Researcher: The target is a MoaD/ThiS family protein from a Nitrospirota bacterium, possibly a single domain of it.

The target sequence is MSVIVLIPAVFQNITGYKEKIECSSGSILDIINQLEGAFPGISEKLVEHGNIKKFINIYINDKDIRFLSRQNTVAKDGDIIMIIPAVSEG

The starting design, an 87-residue minibinder, is NNLSENARFVIKIKEEEGVEHVFVELELGGRNYRIKFFAEDVENYSKEEIRKFFAEILALQGFKEEEISEVLDKMAERLFELLEEYR

A model of the two together, with the target as the first chain:
Amino acid sequence: MSVIVLIPAVFQNITGYKEKIECSSGSILDIINQLEGAFPGISEKLVEHGNIKKFINIYINDKDIRFLSRQNTVAKDGDIIMIIPAVSEG
Amino acid sequence: NNLSENARFVIKIKEEEGVEHVFVELELGGRNYRIKFFAEDVENYSKEEIRKFFAEILALQGFKEEEISEVLDKMAERLFELLEEYR
Repeated sequence: MSVIVLIPAVFQNITGYKEKIECSSGSILDIINQLEGAFPGISEKLVEHGNIKKFINIYINDKDIRFLSRQNTVAKDGDIIMIIPAVSEG
Repeated sequence: NNLSENARFVIKIKEEEGVEHVFVELELGGRNYRIKFFAEDVENYSKEEIRKFFAEILALQGFKEEEISEVLDKMAERLFELLEEYR
């Protein structure tokens, strides 16, 4: 019924500084659309022309969706989705 | 463009978990950043496309292109050079 999306710090200004967002299960694209509905402006940071931007990595649990079905990968109830940009401080 | 004057970076292409990645270590604005992405995502990019790619990545950290124009040029040139060497 629901998945948890972990929002990286660089996008938390868009989510009102929420680090975890609950979404309904579905494809990664469906979940990104749910995020956009709640937090306008987030989809353009993640997606271009229906594809996830190359400098954004997305994991379902511990698996990079590039090795699954990319943006069409289906997240199931209890899954944790991590959005990880290509750049980090450290 | 003042941030570029003290910027330092190292770019390497290395295999990780069976896939070639670009690794960048970047000192910029007094802070240290790491950038990591698949080499194949940019392997056929022109220098300008690589520059734009880095500009978009650093924009995630809040950097405006005009603040970092020179370091973007240098990073794009260096990665373009590396990609030609390892093909």

Where does it sit?

Modeller: Its third strand pairs with the target's tail, A86 to G90, and reaches target R66 and F67. Its second helix lies against target F11, K54, F55 and V87. Nothing here is measured in a lab: structures are computed, and each effect is judged by how a model rates the interface.

Researcher: The first step combines binder mutations R31Y and D41E. R31 forms a salt bridge with target E89, while loop residue D41 forms one with target R66 and hydrogen-bonds through backbone to K54. What happens?

Modeller: Predicted affinity decreases sharply. Y31 touches E89 without the charge pairing, E41 keeps its salt bridge but loses the hydrogen bond, and binder I35 leaves target A86. Either mutation could be responsible.

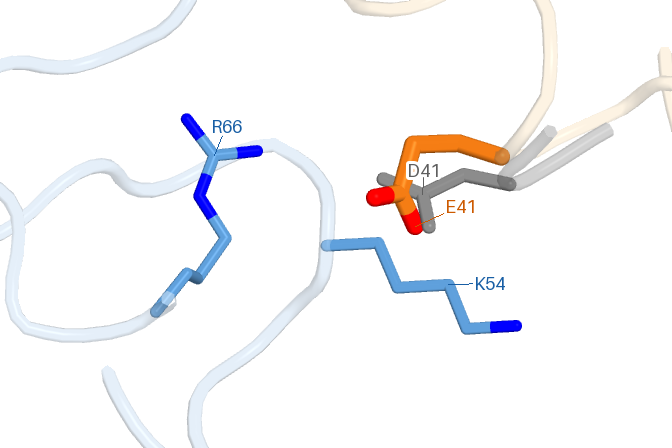
D41E beside target K54 and R66, with the old side chain gray, the new one orange and target residues blue. The close-ups each come from a single predicted structure, whose polar contacts are dashed; the description keeps to bonds found in a majority of the models.

Researcher: What about F53W? This phenylalanine in the binder's second helix rests on target K54 and F55.

Modeller: It scores below the starting design. Tryptophan keeps both contacts, but binder I35 loses target A86, so the larger ring may shift the fit.

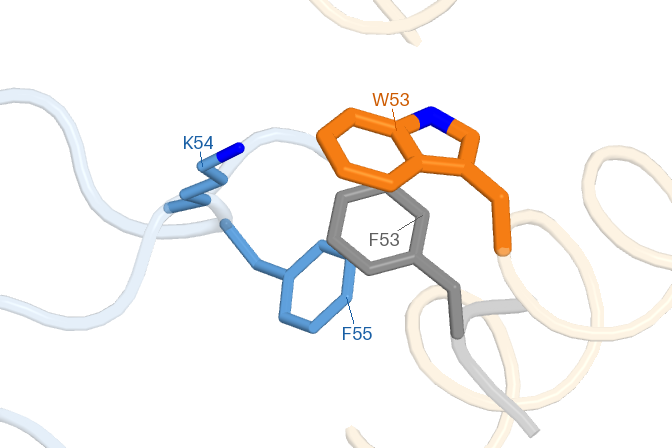
F53W with target K54 and F55.

Researcher: Binder N32 shares a backbone hydrogen bond with target G90. How does N32H fare?

Modeller: It scores about level, so it is not kept. The bond remains, as expected of one needing no side chain, and histidine's added contact with G90 brings no evident gain.

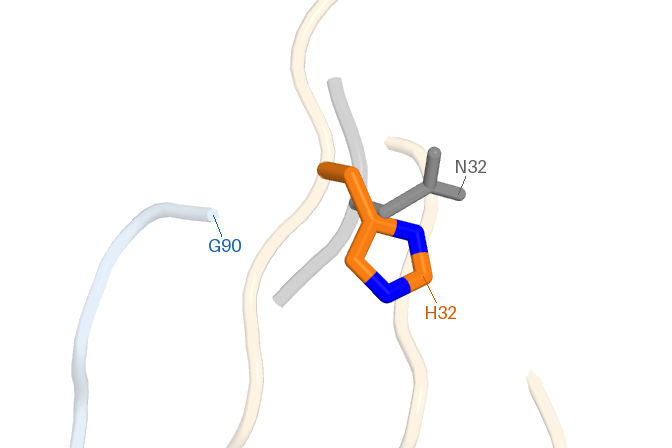
N32H with target G90.

Researcher: And R31K, at the strand arginine paired with target E89?

Modeller: Predicted affinity is essentially unchanged, and arginine stays. Lysine preserves the packing and salt bridge, so either positive side chain seems to serve.

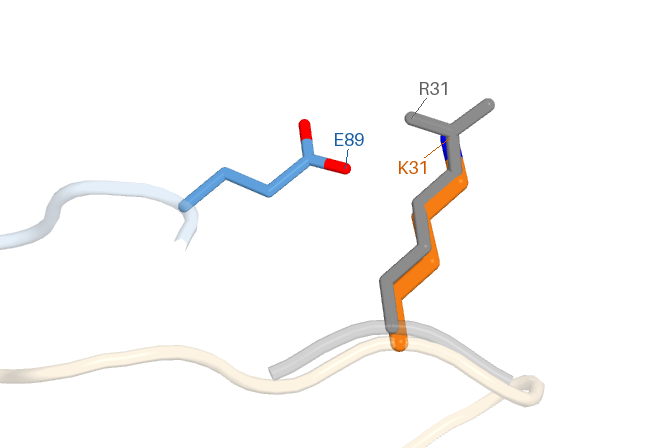
R31K with target E89.

Researcher: Further along the binder strand, F38 lies against target R66 and F67. What does F38T do?

Modeller: It scores below the running best. Threonine only grazes R66 and misses F67, probably being too short to replace a ring that can lie against both.

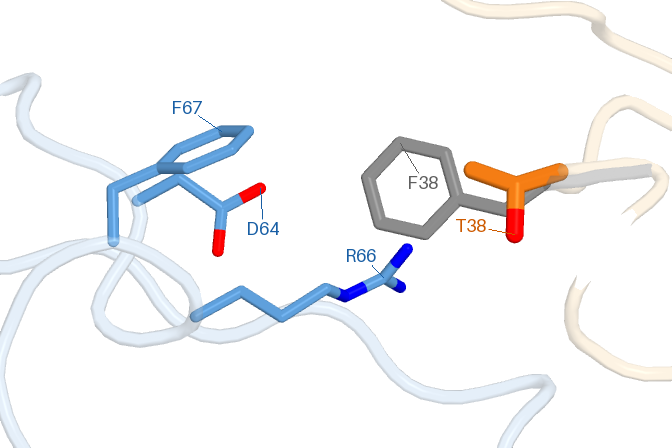
F38T with target D64, R66 and F67.

Researcher: Suppose F38V comes with F53L, replacing the ring on target R66 and F67 and the ring on K54 and F55.

Modeller: Predicted affinity decreases steeply. V38 merely brushes R66, L53 hardly reaches F55, and binder I35 loses A86. Staying hydrophobic is apparently not enough, though the two effects cannot be separated.

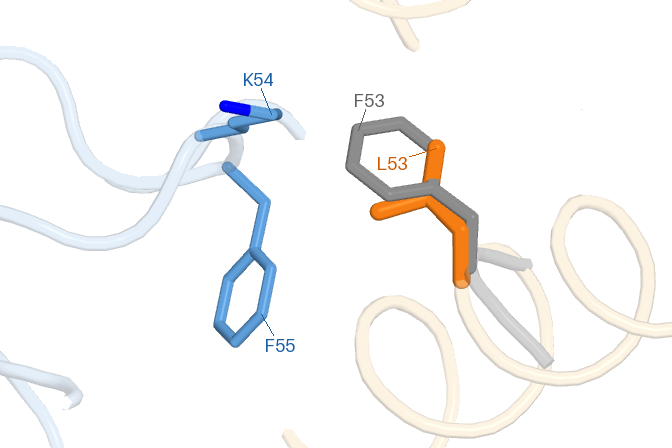
F53L with target K54 and F55.

Researcher: L60, in the binder's second helix, nestles among target F11, F55 and V87. How about L60F?

Modeller: That scores far below the running best. The ring keeps F11 and F55 but trades V87 for target I56, suggesting that this hollow suits leucine's shape better.

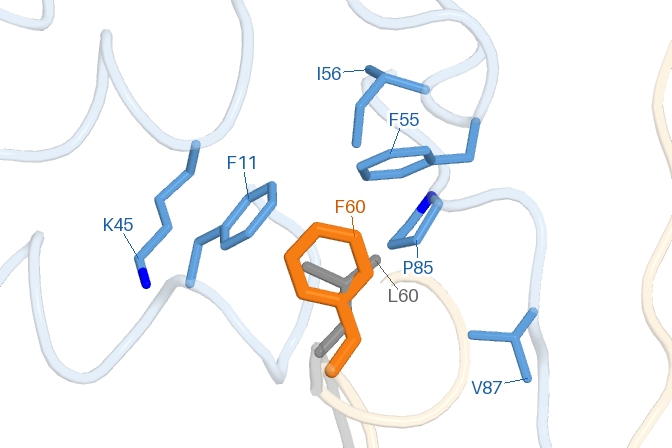
L60F among target F11, F55, I56 and V87.

Researcher: Its neighbor Q61 touches target V87. What comes of Q61V?

Modeller: Predicted affinity increases, and this becomes the running best. Valine touches the same V87. The contacts alone don't explain the gain, but a compact nonpolar group plausibly suits that hydrophobic partner better than an amide does.

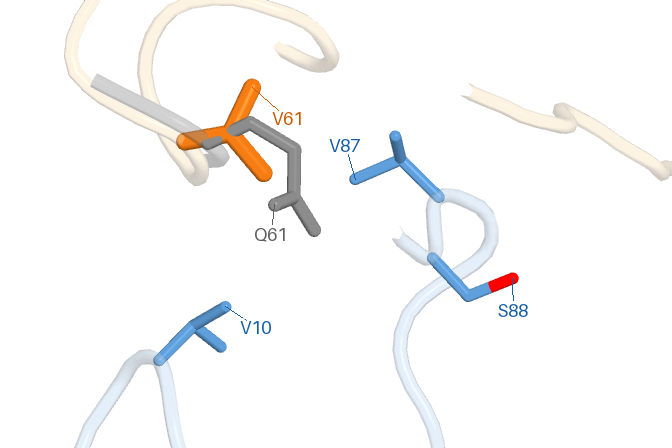
Q61V with target V10, V87 and S88.

Researcher: With V61 carried forward, binder R34 pairs backbones with target S88 and also hydrogen-bonds to the backbone of G90. What does R34Q change?

Modeller: It scores about the same and is set aside. Glutamine keeps the S88 pairing and drops the G90 bond, which therefore seems dispensable.

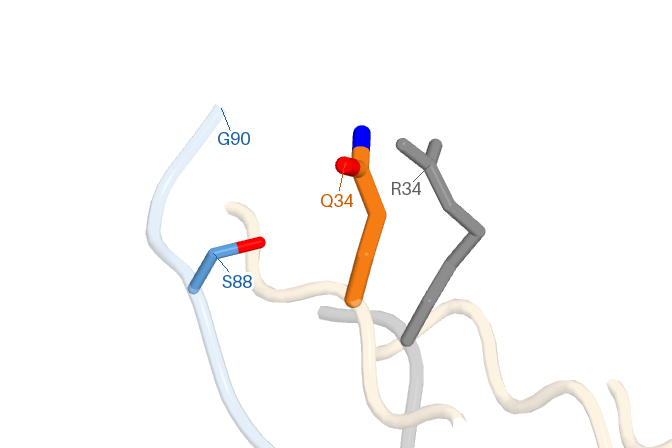
R34Q with target S88 and G90.

Researcher: Next come F53I and V61F together. In the binder helix, F53 covers target K54 and F55, and V61 meets V87.

Modeller: The pair scores far below the running best. I53 scarcely touches F55, and F61 adds target V10 to V87. Binder L60 loses V87, and D41 loses its hydrogen bond to K54. Lost packing and crowding could both contribute.

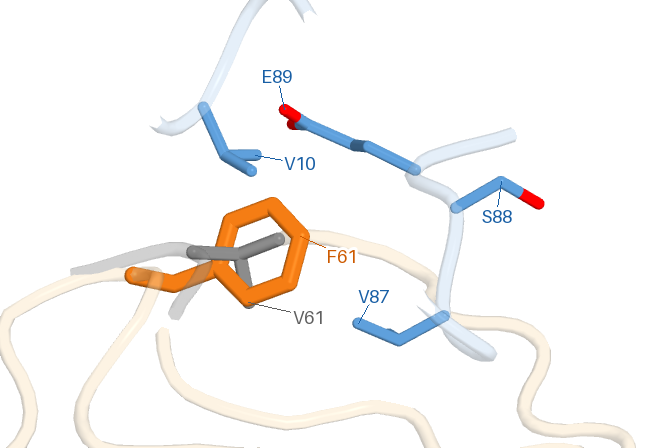
V61F with target V10, V87, S88 and E89.

Researcher: What about Y33H with F38L? On the binder strand, Y33 lies over target V87 and E89, and F38 over R66 and F67.

Modeller: Predicted affinity decreases. H33 keeps only E89 and L38 only R66, while binder V61 gains contact with E89 and R31 stops packing against it. Each smaller side chain gives up a hydrophobic partner, so either may account for the drop.

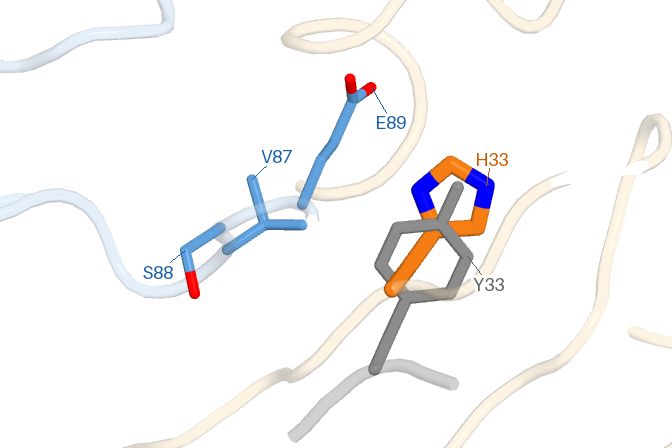
Y33H with target V87, S88 and E89.

Researcher: Back at binder R34, bonded to the backbones of target S88 and G90, how does R34Y do?

Modeller: Predicted affinity holds about steady, so R34 remains. Tyrosine retains the S88 pairing and leans on G90 instead of bonding to it. As with glutamine, the backbone appears to be what counts.

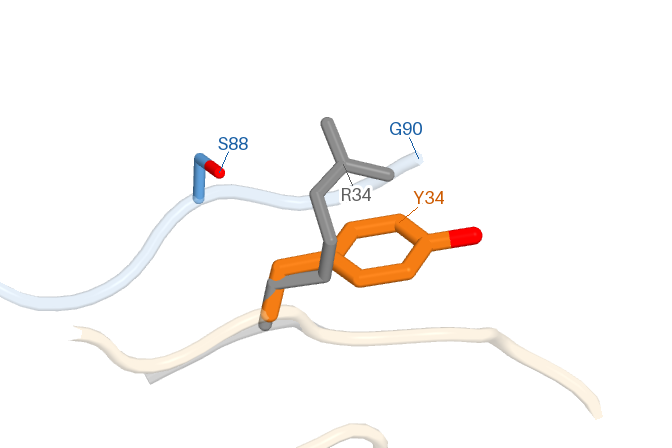
R34Y with target S88 and G90.

Researcher: And V61F alone, replacing the binder valine that sits on target V87?

Modeller: It scores far below the running best. The ring touches target V10, V87 and S88, but binder L60 again loses V87. Its bulk probably displaces that neighbor, and this mutation could by itself explain the drop seen alongside F53I.

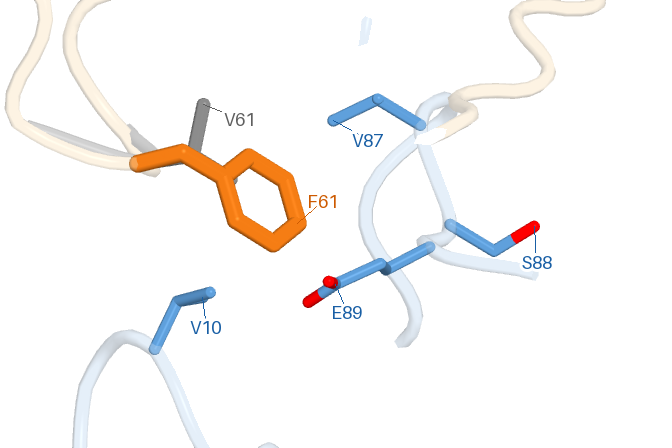
V61F with target V10, V87, S88 and E89.

Researcher: Now take K36R with F53N. Binder K36 pairs backbones with target A86, and F53 rests on K54 and F55.

Modeller: Predicted affinity decreases. R36 keeps the backbone bond, while N53 touches F55 but not K54. Losing the ring is a plausible cause, though neither mutation is isolated.

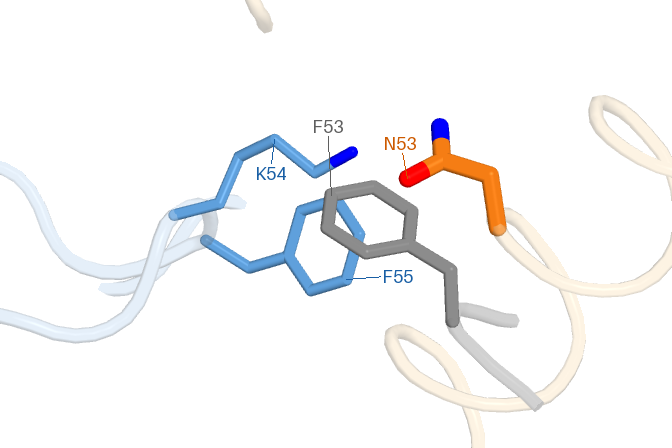
F53N with target K54 and F55.

Researcher: How about F38Y with K47I? Binder F38 lies on target R66 and F67, while K47, in the second helix, has no consistent target contact.

Modeller: This scores above the running best and takes its place. Y38 keeps both contacts and adds a hydrogen bond to target D64, which suits its hydroxyl. I47 still has no consistent partner. The new bond is a likely reason, but an indirect effect of K47I cannot be excluded.

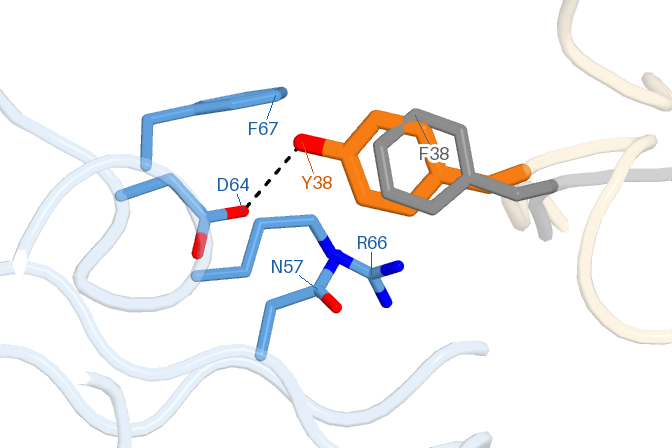
F38Y with target N57, D64, R66 and F67.

Researcher: On that design, what do Y45D and F53L do? Binder loop residue Y45 just grazes target K54, and F53 sits against K54 and F55.

Modeller: Predicted affinity decreases greatly. The model cannot place the binder with confidence, so there are no reliable new contacts to interpret.

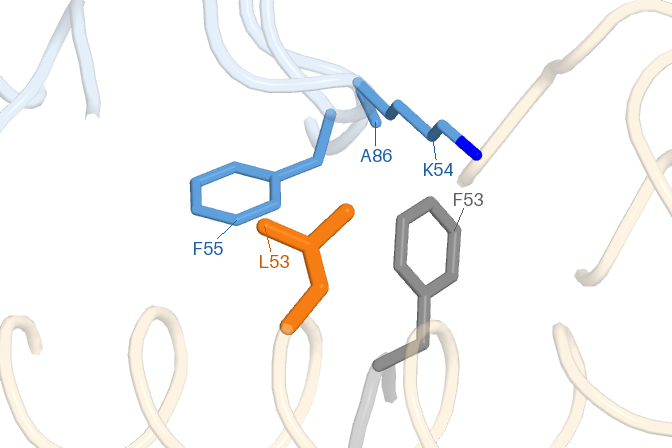
F53L laid onto the earlier design's pose, with target K54, F55 and A86.

Researcher: And Y45D by itself, changing only that light touch on target K54?

Modeller: It too scores far below the running best, again without a dependable placement, so F53L is not needed for such a drop. So slight a contact doesn't explain it. The tyrosine may support the binder's own loop and helix.

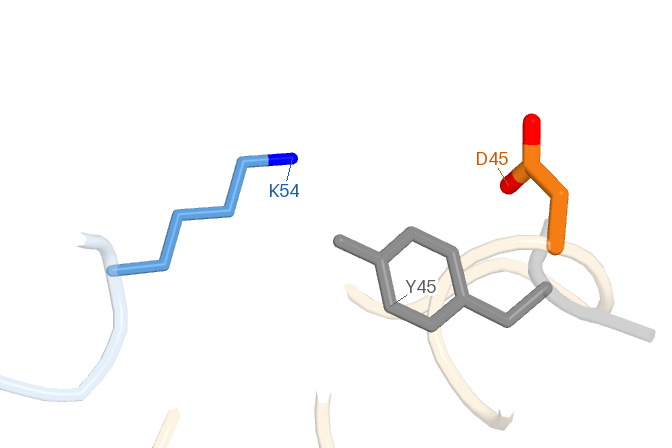
Y45D laid onto the earlier design's pose, with target K54.

Researcher: Which design comes out best overall?

Modeller: The one carrying Q61V, F38Y and K47I. It scores far above the start, and its predicted interface is confident.

Its sequence is NNLSENARFVIKIKEEEGVEHVFVELELGGRNYRIKFYAEDVENYSIEEIRKFFAEILALVGFKEEEISEVLDKMAERLFELLEEYR

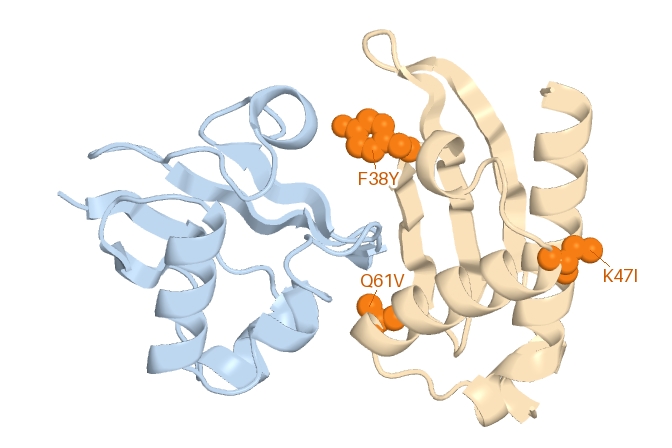
The final complex, with the target pale blue, the binder pale orange and side chains that differ from the start as orange spheres.

Researcher: So what does this target want from a binder?

Modeller: The predictions favor a strand whose positions 32, 34 and 36 pair backbones with target G90, S88 and A86, with side-chain freedom at 32 and 34. The best design sets a positive residue at 31 against target E89, Y33 over V87, and D41 beside K54 and R66. Position 38 prefers an aromatic ring on target R66 and F67, perhaps with a hydroxyl for D64.

In the helix, the predictions favor phenylalanine at 53 against target K54 and F55, leucine at 60 among F11, F55 and V87, and compact valine at 61 on V87, with binder I57 packing between them. They argue against short side chains at 38, tryptophan at 53, phenylalanine at 60 or 61, and aspartate in place of Y45. Smaller residues at 53 also look unfavorable, though they appear only alongside other mutations.